# Redesigning a minibinder for RecX

RecX is a bacterial protein that regulates the recombinase RecA. The design pitted against it here was a helical minibinder of 88 residues.

Target sequence: MNDREYALRKARLMAEKGWGNFPIRLALMDLKIPEGLVDDALNRVSKEFGEEERITMLLEKRKGLEREKMIRFLTGRGFAFEKIFEILGGVDS

Starting binder: SEEEERRIRELARRIVREIRRDAEARRRFIRELRERSRDLPPEDRREARGFIRFLEEVPPRDLEEESPIVLLHLEAVLARIIAAILRR

A model of the two together, with the target as the first chain:
């Protein structure tokens, strides 16, 4: 399996498990995958299953969780802060 | 420059660690960041608002302990915001 195929497979698996793009990038860099291929994999996975969709999936699975605890959970999954708060909302949610 | 980017990352790292430990320092930092980020391009303003909102809603005691991913994420975000402010 070449680096391109491996990077994409790894990124898809992590996204399906509910990881944000930041830890996926770190994992691929730790595997010494070239930066261009890391970018390609993240771009493709983001089009297939965006961070907003991953956050929504996790929210549906954890409906009873308090807002503060949900923010902590999603932050630990490495999602962009602007995406977290876009989905959770502010004063109006 | 490369040297400037390195200094900004080091500054962001120090700030993140300070505001996690000291609530008063965190409150002052939030006020200052909110003021300095008002003039940024929309994308940078959204990032700064998200960072501020996180700091407001998740007290340092309640942050995921010692998670390297969270720390690296906070540092990276703050470094981008600082760089954007300095480019103004």
């Amino acid at each position: 399996m070449n680096d391109r195929e491996y990077a994409l497979r790894k990124a898809r698996l992590m996204a399906e498990k509910g990881w944000g793009n930041f830890p996926i990038r770190l994992a691929l860099m730790d595997l010494k995958i070239p930066e261009g291929l890391v970018d390609d994999a993240l771009n493709r996975v983001s089009k297939e299953f965006g961070e907003e969709e991953r956050i929504t999936m996790l929210l549906e699975k954890r409906k009873g969780l308090e807002r503060e605890k949900m923010i902590r959970f999603l932050t630990g999954r490495g999602f962009a802060f602007e995406k977290i708060f876009e989905i959770l909302g502010g004063v109006d949610s | 420059s490369e040297e400037e980017e390195r200094r900004i990352r080091e500054l962001a790292r120090r700030i993140v660690r300070e505001i996690r430990r000291d609530a008063e320092a965190r409150r002052r930092f939030i006020r200052e960041l909110r003021e300095r980020s008002r003039d940024l391009p929309p994308e940078d303003r959204r990032e700064a608002r998200g960072f501020i909102r996180f700091l407001e809603e998740v007290p340092p005691r309640d942050l995921e302990e010692e998670s390297p991913i969270v720390l690296l994420h906070l540092e990276a975000v703050l470094a981008r915001i600082i760089a954007a402010i300095l480019r103004r």

The site on RecX included the hydrophobic residues F22, P23, L26, I71, F81 and F85, the charged R67, E68 and R72, and a stretch from T75 to F79 where a helix runs into a loop.

Every structure and outcome below was predicted by a model, and none was measured. Each round applied substitutions to the best design so far.

## Round 1: E57D and E64S

Binder E57 formed a salt bridge with target R67 and touched I71, while binder E64 had no steady partner. With both replaced, the model rated binding far less likely. D57 still met RecX's I71 but lost the salt bridge, plausibly because aspartate is a carbon shorter.

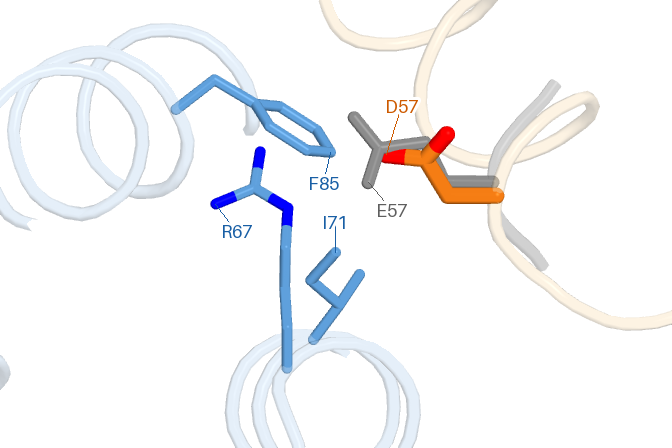
E57D beside target R67, I71 and F85, with the old side chain gray, the new one orange and target residues blue. The close-ups each come from a single predicted structure, whose polar contacts are dashed; the text counts only contacts that most of the models share.

## Round 2: F54Y, L72Y and A76K

In the binder's third helix, F54 lay against target I71, T75, F81 and F85. In its fourth, L72 and A76 touched target F22. This variant was predicted to be less likely to bind. Y54 and K76 kept their partners, while Y72 moved to RecX's L26. Adding polar groups to greasy contacts may have hurt, but no one substitution could be blamed.

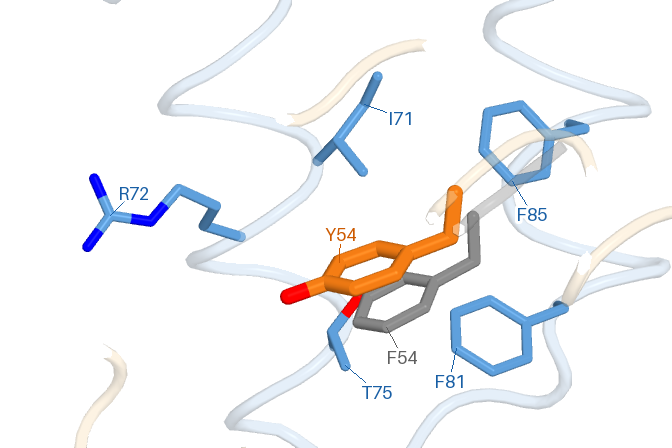
F54Y among target I71, T75, F81 and F85.

## Round 3: F54G and E57S

These substitutions removed the binder's ring beside target F81 and its acid beside target R67. Binding became far less likely, by the model, which could not place the binder reliably. Losing hydrophobic bulk and a charge pair together probably cost too much, and glycine can also loosen a helix.

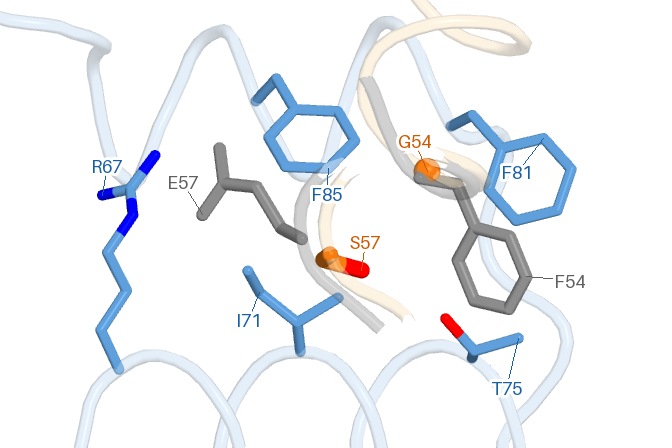
F54G and E57S overlaid on the earlier pose, near target R67, I71 and F81.

## Round 4: E43M and V58T

Binder E43 had no lasting contact, whereas V58, in a loop, rested on target I71 and R72. The model judged the pair far less likely to bind. M43 reached RecX's E82, but T58 only grazed its E68 and R72, and binder E57 slipped off target I71. Threonine's hydroxyl may have been a poor replacement for valine's methyl group.

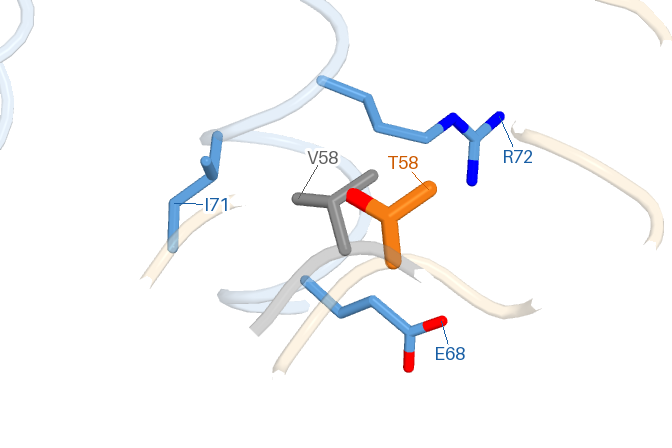
V58T near target E68, I71 and R72.

## Round 5: E57K and L72V

Here the binder's partner for target R67 changed sign, and its leucine on target F22 shrank. The predicted chance of binding fell sharply. No dependable arrangement emerged, although repulsion between binder K57 and target R67 was a reasonable suspect.

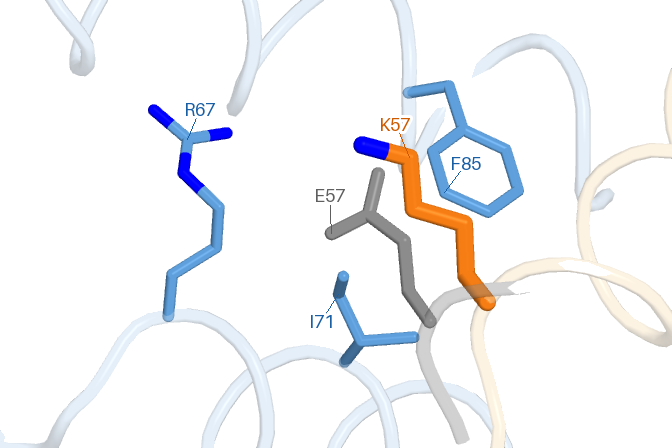
E57K beside target R67, I71 and F85.

## Round 6: E64D, L72R and H73A

Binder H73 touched target F22 and F81 and hydrogen-bonded to the F79 backbone. Binder L72 shared that F22 contact, and E64 had none. The variant came out far less likely to bind, and the model left its position uncertain. Stripping away histidine while putting a charge beside the hydrophobic patch could explain this.

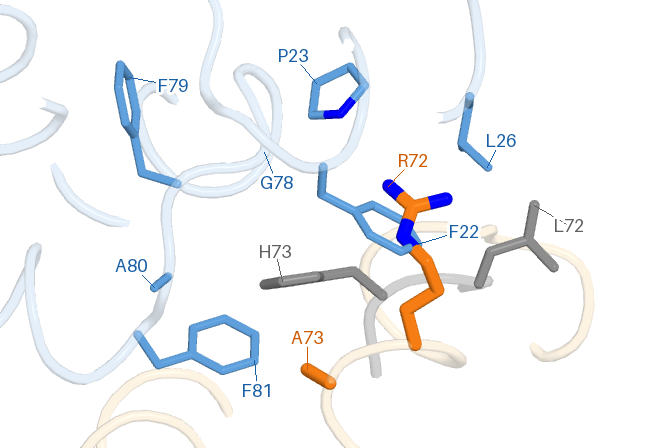
H73A and L72R overlaid on the earlier pose, near target F22, F79 and F81.

## Round 7: E64K and L72I

The binder's unengaged E64 reversed charge, and its L72, on target F22, became isoleucine. By the model, binding was about as likely as before, so the starting design stayed. I72 preserved the contact, suggesting that a similarly sized hydrophobic residue could serve.

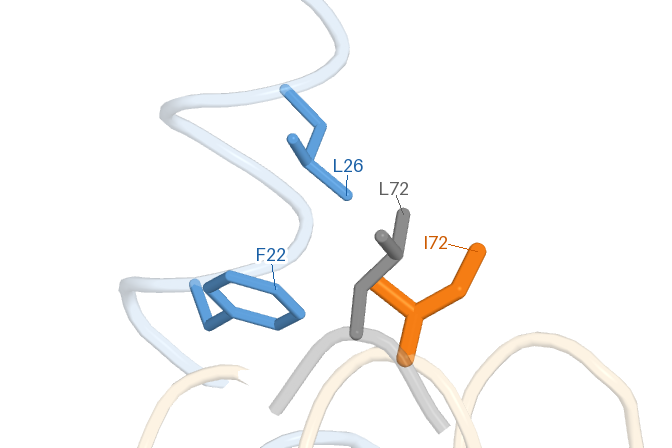
L72I near target F22 and L26.

## Round 8: F54K and I69E

Charges replaced binder F54, which spanned target I71, T75, F81 and F85, and binder I69, which touched target P23. The model found this design far less likely to bind and gave no trustworthy complex. Burying charge on nonpolar surfaces is costly, and either substitution might have paid that price.

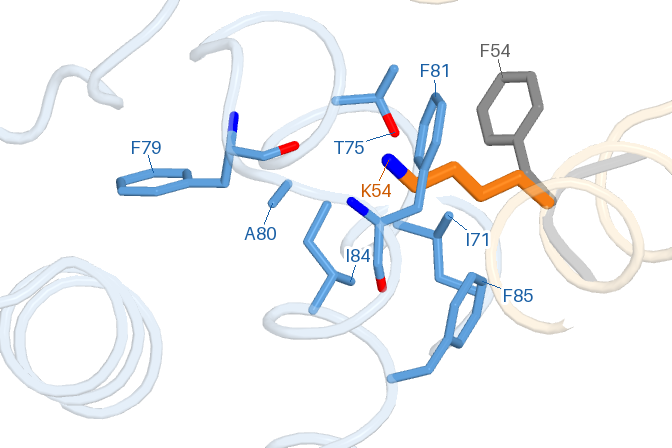
F54K overlaid on the earlier pose, among target I71, T75, F81 and F85.

## Round 9: R53K and E57D

Binder R53 touched target F85, bonded to the G89 backbone and sat near R67, the salt bridge partner of binder E57. Both substitutions preserved charge, yet predicted binding was far less likely. K53 lost the backbone bond while touching target F85 and G90. D57 held the salt bridge but left target I71. As in round 1, aspartate seemed able to do only part of glutamate's job.

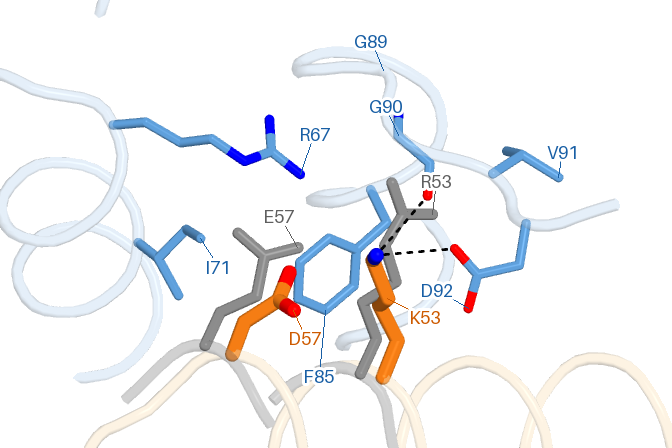
R53K and E57D near target R67, I71, F85 and G89.

## Round 10: L63S and H73Y

Binder L63 had no regular partner, while H73 met target F22, F81 and the F79 backbone. The modelled likelihood of binding hardly moved, and the pair was not kept. Y73 lay against all those residues without the hydrogen bond, so its larger ring may have compensated.

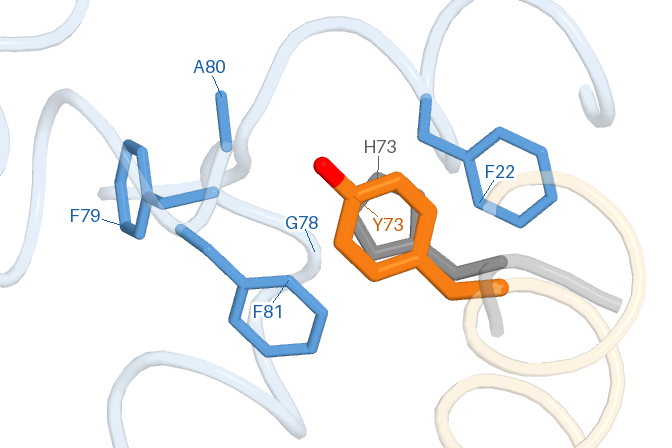
H73Y beside target F22, F79 and F81.

## Round 11: R17E, D62K and L72A

On the binder, R17 made no steady contact, D62 sat near the like-charged target E68, and L72 leaned on target F22. The model considered the result less likely to bind. K62 gained a salt bridge with RecX's E68, and A72 still touched its F22. The contacts did not explain the decline, though alanine offers less surface.

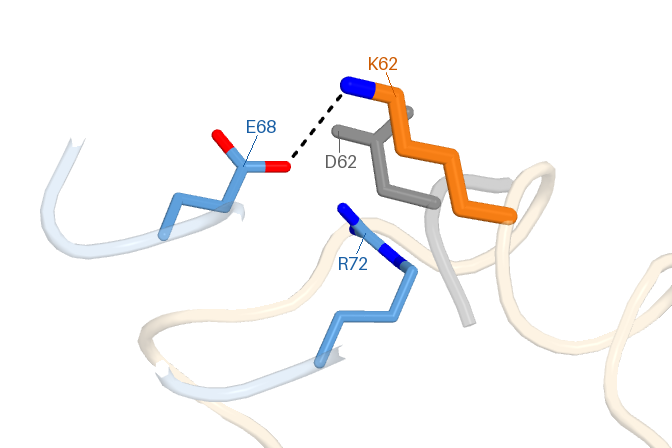
D62K near target E68 and R72.

## Round 12: I69M and H73N

Binder I69 touched only target P23, and binder H73 sat against target F22, F79 and F81. This variant was more likely to bind, by the model, and became the best design so far. M69 spread across RecX's F22, P23, L26 and G76, while N73 hydrogen-bonded to its backbone at both T75 and F79. Methionine's flexible reach, asparagine's amide or both may have helped.

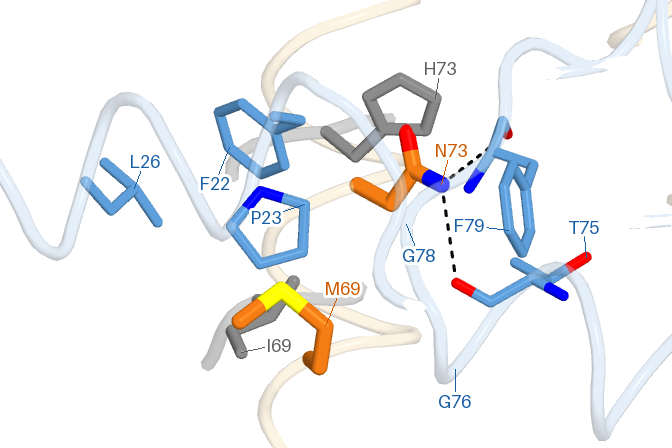
I69M and H73N among target F22, P23, L26, T75 and F79.

## Round 13: L63M and V70F

Binder L63 remained unengaged, and V70 touched only target T75. The predicted chance of binding rose, and both substitutions were carried forward. F70 covered RecX's R72, T75 and G76, while M63 found no steady partner. The broader ring was the likelier cause, though it was not tested alone.

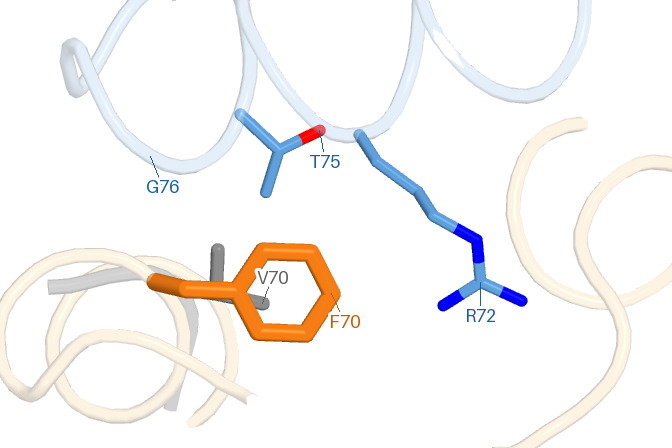
V70F beside target R72, T75 and G76.

## Round 14: F54V and E66W

Binder F54 still spanned target I71, T75, F81 and F85, and binder E66 now formed a salt bridge with target R72. The model saw binding as about equally likely, and neither substitution was adopted. V54 kept only RecX's F81 and F85, and W66 had no stable contact. Apparently a smaller hydrophobic residue could suffice in this design, and the salt bridge was dispensable.

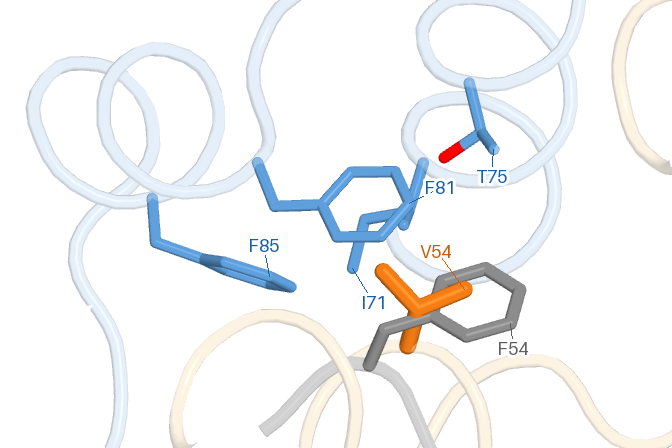
F54V among target I71, T75, F81 and F85.

## Round 15: F70Y and N73H

Binder F70 lay over target R72, T75 and G76, while binder N73 bonded to the target backbone at T75 and F79. The computed likelihood of binding stayed much the same, so F70 and N73 remained. Y70 kept the same partners, and H73 lost the bond to target T75. That bond therefore seemed inessential, hinting that methionine mattered in round 12.

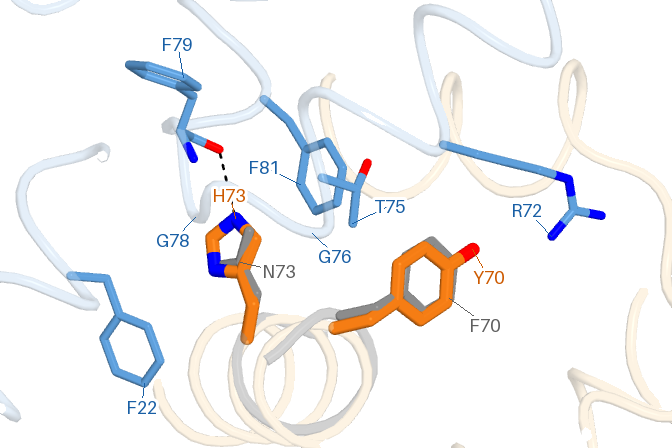
F70Y and N73H near target R72, T75, G76 and F79.

## Round 16: S37T, D62K and V77T

Binder S37 and D62 had no steady contacts at this stage, and V77 touched target F81. The model rated the variant more likely to bind, and all three substitutions were kept. T77 stayed on RecX's F81, joined by binder N73, while T37 and K62 had no consistent partners. These contacts offered no clear reason for the gain.

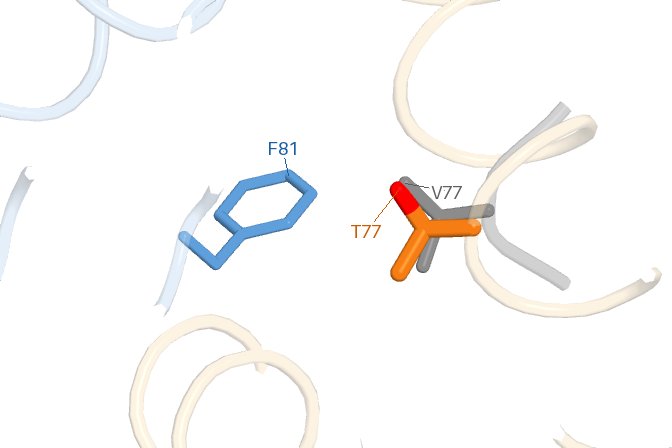
V77T beside target F81.

## The resulting design

The overall best carried S37T, D62K, L63M, I69M, V70F, H73N and V77T. By the model, it was far more likely to bind than the starting design, and its interface was predicted with confidence.

Final binder: SEEEERRIRELARRIVREIRRDAEARRRFIRELRERTRDLPPEDRREARGFIRFLEEVPPRKMEEESPMFLLNLEATLARIIAAILRR

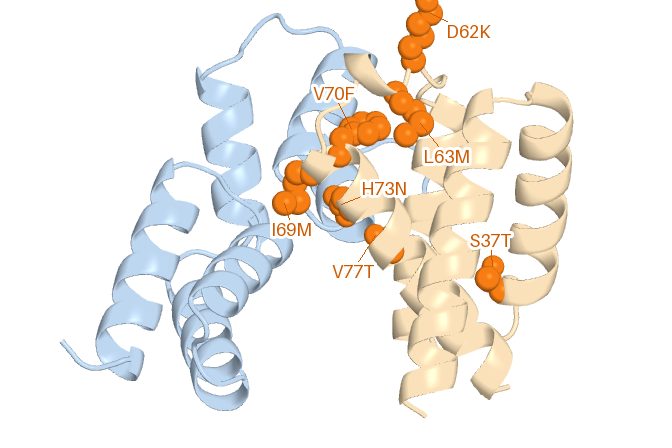
The final complex, with RecX pale blue, the binder pale orange and side chains that differ from the start as orange spheres.

## What RecX wants from a binder

The predictions favored a hydrophobic residue at binder position 54 against target F81 and F85, valine at 58 against target I71, and glutamate at 57, long enough to reach both target R67 and I71. Binder R53 also stayed, resting on target F85.

Along the binder's fourth helix, they favored methionine at 69 over target F22 and P23, an aromatic ring at 70 over target R72, T75 and G76, and leucine or isoleucine at 72. Binder position 73 accepted asparagine, histidine or tyrosine beside target F79, and 77 accepted valine or threonine against target F81.

The predictions disfavored binders that shortened or reversed E57, put glycine or lysine at 54, made 58 polar, charged 69 or 72, or cut 73 to alanine. Because substitutions always came in groups, each of these preferences remained an inference.